# Minibinder design against a Bacillota acyl-CoA thioesterase

The target is an acyl-CoA thioesterase from Bacillota.

Target sequence: MIMTKRWQDSYTEQVQILMPEHINGANRLFGGRLLSWIDVVAAVTARRHSGYDVTTACVDHLQFLGPAHMNDTVLLTGRITWTGRTSMEVRVDTYTETRGVRKHVNRAYLVMVAIDENETPVKVPSLLIETEEDKAEWEAAEKRKEERNRKRAEG

Starting binder: DVLLTLRLYQFREGDRARLDVAVENRREDVRVTVSARGRSYVLDLKPGENKSLTLIAPPGTRVHIDVELRNRDYRYDFDFLLKAPV

Co-folded model of the target and the binder:
């Protein structure tokens, strides 16, 4: 039985502080493992949508919009943009926040695949498309998938 | 506005995994370093340049990617394990 879910049903927020890192005394931007945080938010969002464990199939369009610095408060948000049979695309937005001012620093799209205990792909619920924004996100996701498929063929 | 876009595509290549790393750079000098299995590959890009590379390795290979924006004094790094998607 395939259910239909809204992206709001799985929407995920996570807050982190970029911790100081000891790097030979240099005043370098804390690089951290931002993608690992992005991957975790995407995984949680996809687990909530599918009801299963998930694995990351790809990171598509990791867009760098601005910097993040040590001791910034970092907010990550995740929402489903598209679903296939066993796969889901999650958009993860990353913001920094300083004294109530929020800046958009990263946007990423990740493809997650739902899996069972044997790591076999399993079917996921369909995504309900309710608004023009939802439709635009779905259509953009399909273009990313088409580009991915073209890239595979070109080898 | 977008400073750069990094696209990471993972494909099955027989019993191996293929990772295509594509970088579309917009605003400033960037260095992207991809490391796996004790080897490193460096992509240096000026504003407006696009570069890519392909890595083929067994599934489970740990990949490290480092993105350094030279004019903005910040960098990004991350790790993941290669998969061979179905």
């Amino acid at each position: 039985m395939i259910m239909t879910k809204r992206w709001q049903d799985s929407y995920t927020e996570q807050v982190q502080i970029l911790m100081p890192e000891h790097i030979n005394g240099a005043n370098r931007l804390f690089g951290g493992r931002l993608l690992s945080w992005i991957d975790v938010v995407a995984a949680v969002t996809a687990r909530r949508h599918s009801g299963y464990d998930v694995t990351t199939a790809c990171v598509d369009h990791l867009q760098f919009l601005g910097p993040a610095h040590m001791n910034d408060t970092v907010l990550l948000t995740g929402r489903i943009t598209w679903t296939g049979r066993t796969s889901m695309e999650v958009r993860v937005d990353t913001y920094t926040e300083t004294r109530g001012v929020r800046k958009h620093v990263n946007r990423a799209y990740l493809v997650m695949v739902a899996i069972d205990e044997n790591e076999t792909p399993v079917k996921v619920p369909s995504l309900l498309i309710e608004t023009e924004e939802d439709k635009a996100e779905w259509e953009a996701a399909e273009k990313r998938k088409e580009e991915r498929n073209r890239k595979r063929a070109e080898g | 506005d977008v400073l750069l876009t990094l696209r990471l595509y993972q494909f099955r290549e027989g019993d191996r995994a293929r990772l295509d790393v594509a970088v579309e750079n917009r605003r400033e000098d960037v260095r992207v370093t991809v490391s796996a299995r004790g080897r490193s590959y460096v992509l240096d890009l000026k504003p407006g340049e696009n570069k890519s590379l392909t890595l083929i390795a067994p599934p489970g290979t740990r990949v490290h990617i480092d993105v350094e924006l030279r004019n903005r004094d910040y960098r990004y790094d991350f790790d993941f394990l290669l998969k061979a998607p179905v």

Every structure and binding outcome described here is computed rather than measured.

1. The swaps L6R and L8R score far below the starting design. In the binder's first strand, L6 and L8 form backbone hydrogen bonds with target L62 and V59, and L6 also rests against L62 and F64. With the arginines, no reliable binding arrangement emerges, probably because this hydrophobic surface accommodates charges poorly.

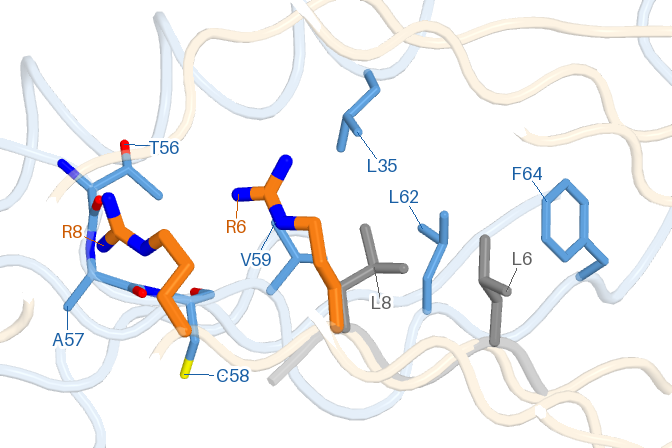
L6R and L8R laid onto the earlier pose near target V59, L62 and F64, with old side chains gray, new ones orange and target residues blue. Dashes in these pictures mark polar contacts in a single prediction; a bond that most other predictions lack is treated as absent in the text.

2. L3Y with S52N comes out about level in the prediction, and neither is kept. Tyrosine preserves the leucine's backbone bond to target F64 and its packing against F64 and L65. Binder position 52, in strand 5, only grazes target K151 either way.

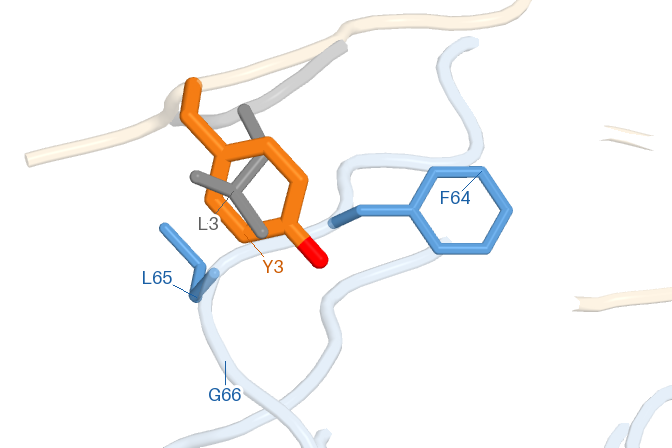
L3Y beside target F64, L65 and G66.

3. R7F and Q10F together are predicted to boost binding, and both enter the working design. Binder position 7 gives up a salt bridge to target E147 and lies against D60 and H61. Farther along the first strand, F10 packs against target A57 and C58, where glutamine only brushed A57. Added nonpolar contact plausibly outweighs the lost charge pair, though neither swap can be credited alone.

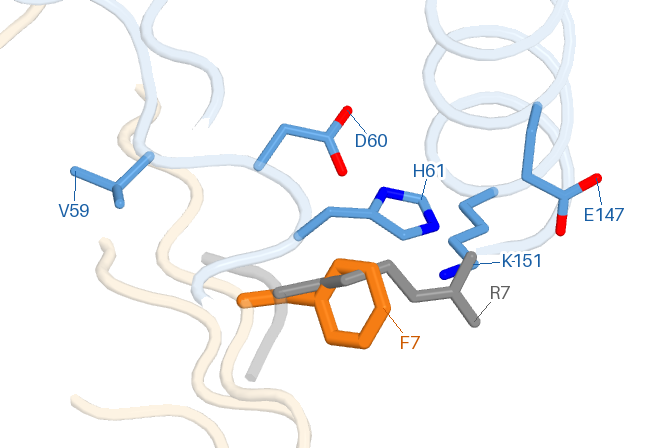
R7F near target D60, H61 and E147.

4. The variant with Y9E and V86L scores below the working design. Binder Y9 hydrogen-bonds to target D60 and contacts C58 and R148; of these, glutamate keeps only C58, while adding a salt bridge to R152. At the binder's tail, L86 gains packing that includes target T55, V113 and P121. Losing the tyrosine may cost more than these gains return.

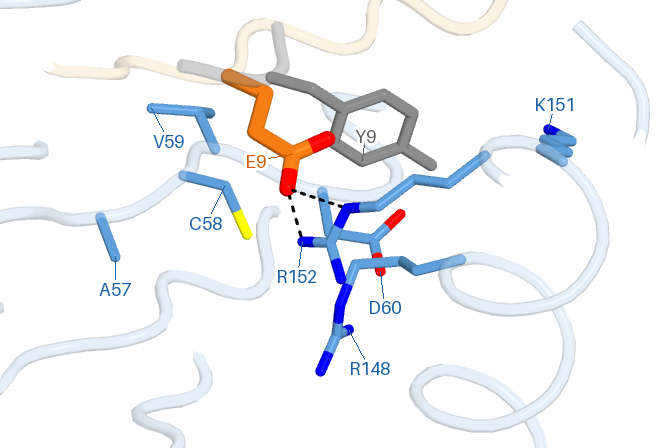
Y9E among target C58, D60, R148 and R152.

5. With F7N and F78M, the design is expected to be a much weaker binder. Asparagine replaces the ring's packing against target D60 and H61 with hydrogen bonds to H61. In binder strand 7, M78 keeps target L35 and L62 but exchanges F64 for G31. The loss of either aromatic ring could be responsible.

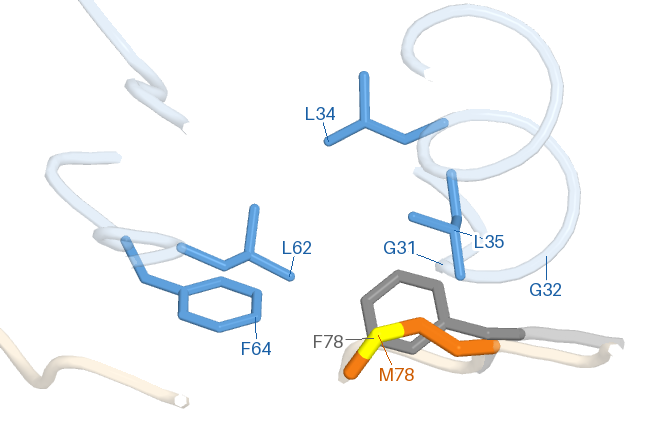
F78M near target G31, L35, L62 and F64.

6. L4Q and D73P come out behind in the prediction. Glutamine retains the backbone bond to target F64 but loses the leucine's packing there, and neighboring binder L3 loses target L65. Position 73 in strand 7 hardly reaches the target in either form, so poorer hydrophobic contact along the first strand seems the likelier cause.

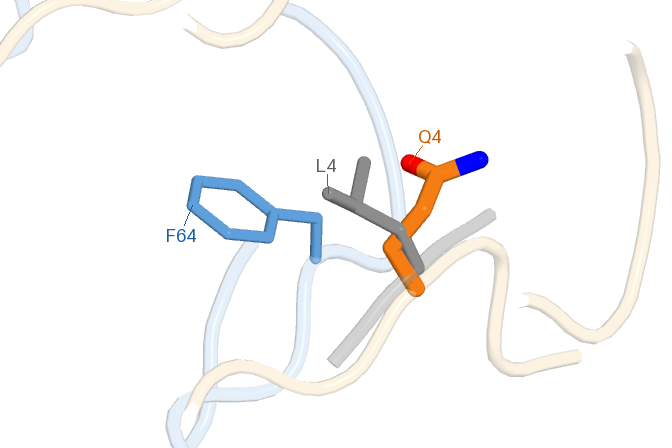
L4Q beside target F64.

7. F7R paired with V86N is predicted to diminish binding sharply. Arginine recovers the salt bridge to target E147 but stops packing against D60, while binder L8 and F80 lose target V59 and L35, respectively. Position 86 still only skims target E119. This suggests that the salt bridge is a poor substitute for the ring.

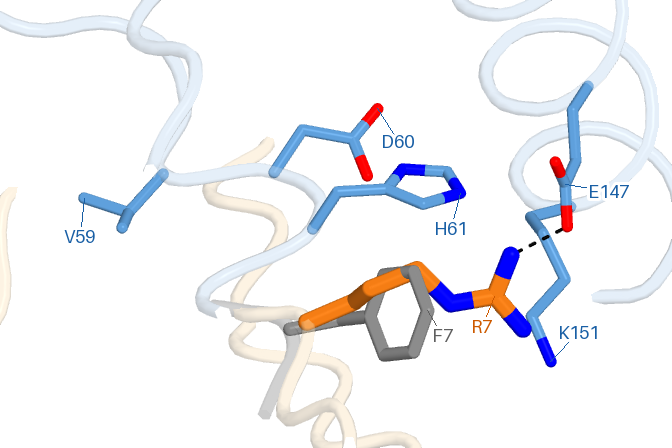
F7R near target V59, D60, H61 and E147.

8. L3M and F80Y score below the working design. Methionine keeps the same contacts with target F64 and L65, and the strand 7 tyrosine meets target L35 as phenylalanine did. Binder E24 approaches the like-charged target E147, but contacts at the swapped positions do not explain the drop.

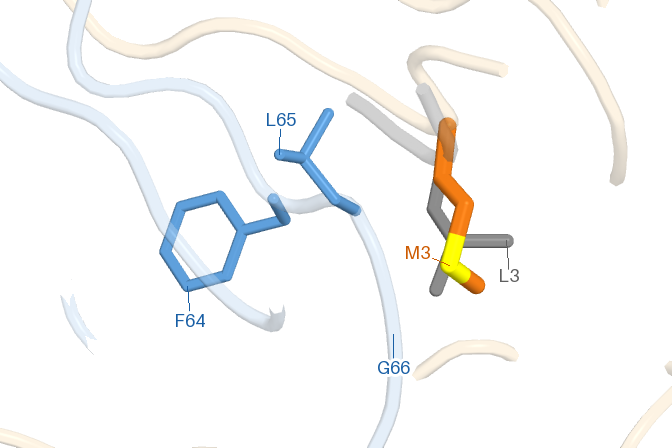
L3M beside target F64, L65 and G66.

9. A variant carrying F7R and Y74W is expected to be a weaker binder. Arginine stays against target H61 and turns the packing with D60 into a salt bridge. In strand 7, tryptophan rests on target P67 just as tyrosine did, which points tentatively to position 7.

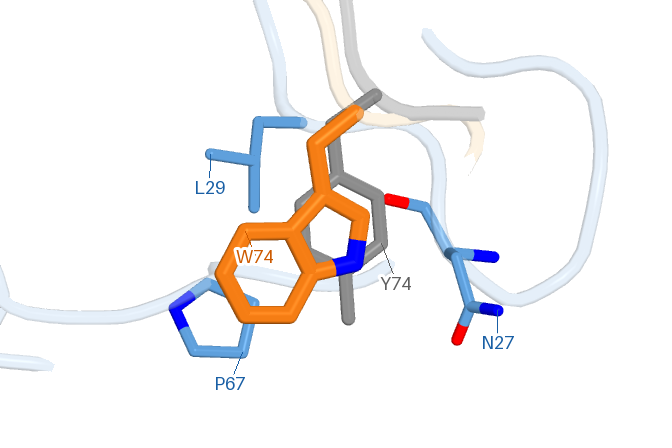
Y74W near target N27, L29 and P67.

10. L6R with Y9M comes out far behind in the prediction. Binder position 6 leaves target L62 and F64, losing its backbone bond, and pairs with E147 near the like-charged K151. Methionine lacks the tyrosine's hydrogen bond to target D60, and binder L3 loses its backbone bond to target F64. As in variant 1, a charge at position 6 appears to disrupt the strand pairing.

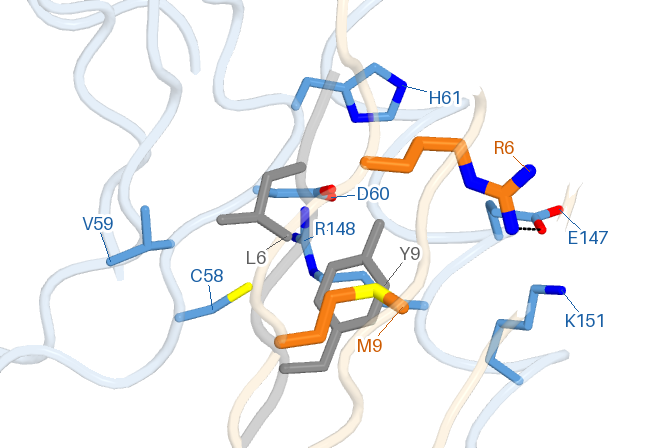
L6R and Y9M near target D60, E147 and K151, with the old binder laid onto the new pose.

11. L6I and D77M score far below the working design. Isoleucine retains the leucine's contacts with target L62 and F64. In strand 7, methionine touches target G31 but loses the aspartate's backbone bond to G32, and binder Y9 loses its hydrogen bond to target D60. Those bonds may matter, although a cost from isoleucine's different branching cannot be excluded.

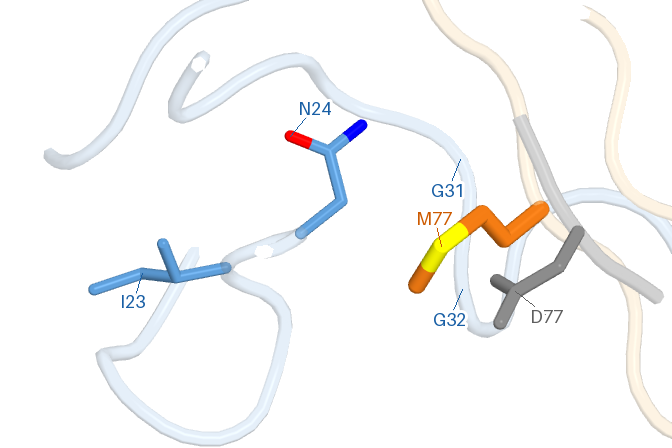
D77M near target G31 and G32.

12. D73I and K83E are predicted to diminish binding. Binder D73 lightly touches target N27 and L29, as the loop residue K83 does target T55 and T56; neither replacement holds a steady contact. Binder T5 also loses target Q63, but such small changes leave the result largely unexplained.

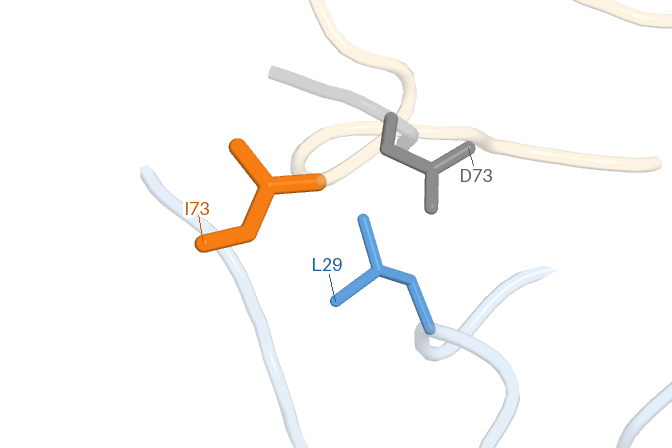
D73I near target L29.

13. Combining F7H and Y76M gives what is expected to be a far weaker binder. Histidine hydrogen-bonds to target D60 and H61 but no longer packs against D60. In strand 7, methionine contacts target F30, G31 and F64, yet lacks the tyrosine's hydrogen bond to the G66 backbone. A more polar position 7, the missing hydroxyl, or both may be to blame.

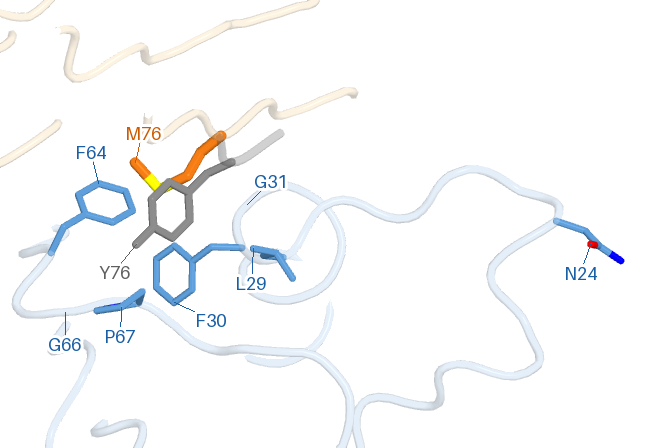
Y76M among target F30, G31, F64 and G66.

14. F7R and V86Q come out far behind in the prediction. Arginine forms salt bridges with target D60 and E147, while binder Y9 loses its hydrogen bond to D60. Glutamine at the tail scarcely reaches target E119 and P121. Again, charge pairing seems unable to replace phenylalanine.

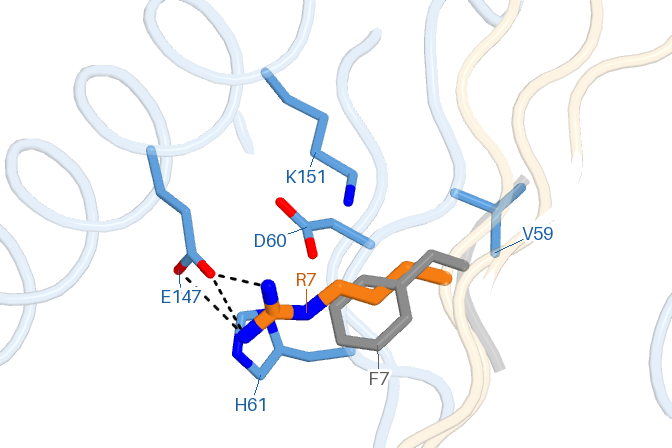
F7R beside target D60, H61 and E147.

15. D20Y and D73G score above the working design, and both are kept. In binder strand 2, D20 has no lasting target contact, whereas tyrosine lies against target K151. Binder F11 also gains K151, although F80 loses target L35. Glycine gives up only faint contacts with target N27 and L29. Aromatic packing around the lysine is a plausible cause, but the swaps are not tested separately.

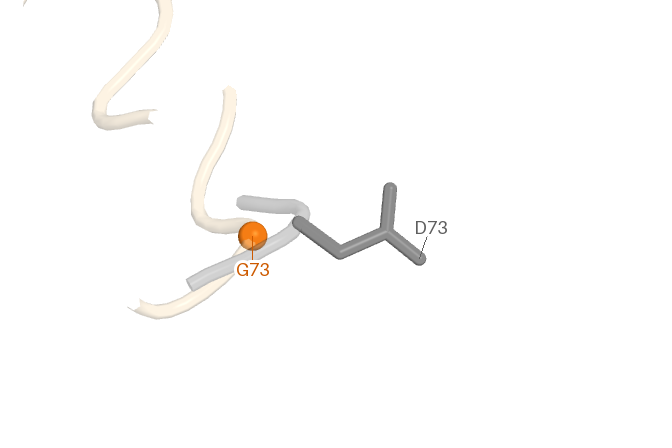
D73G, with no target residue close enough to draw.

The best design is variant 15, which carries R7F, Q10F, D20Y and D73G. It scores far above the start, and its interface is predicted with confidence.

Final binder: DVLLTLFLYFFREGDRARLYVAVENRREDVRVTVSARGRSYVLDLKPGENKSLTLIAPPGTRVHIDVELRNRGYRYDFDFLLKAPV

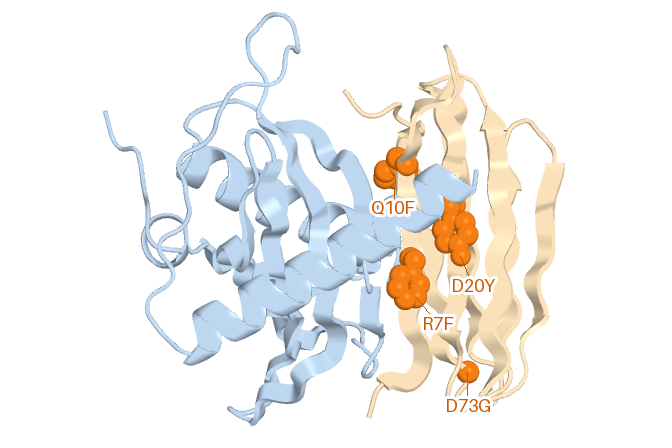
The final complex, with the target pale blue, the binder pale orange and side chains that differ from the start as orange spheres.

The predictions favor a binder whose first strand pairs with the target's strand, through backbone bonds from positions 3, 4, 6 and 8 to target F64, L62 and V59. Leucine suits all four, and position 3 appears to tolerate tyrosine. They also favor aromatic side chains: binder F7 against target H61, Y9 hydrogen-bonded to target D60, F10 over target A57 and C58, and F11 and Y20 against K151 in the target's helix. Strand 7 supplies a second surface, with binder Y76 and D77 bonding to the backbone of target G66 and G32, and binder F78 covering target L35, L62 and F64.

The predictions disfavor charged or polar replacements for the binder's leucines at 4, 6 and 8, and the loss of phenylalanine or tyrosine at 7, 9, 76 and 78, even when new salt bridges or hydrogen bonds appear. Because every variant changes two residues, these preferences for individual positions remain inferences.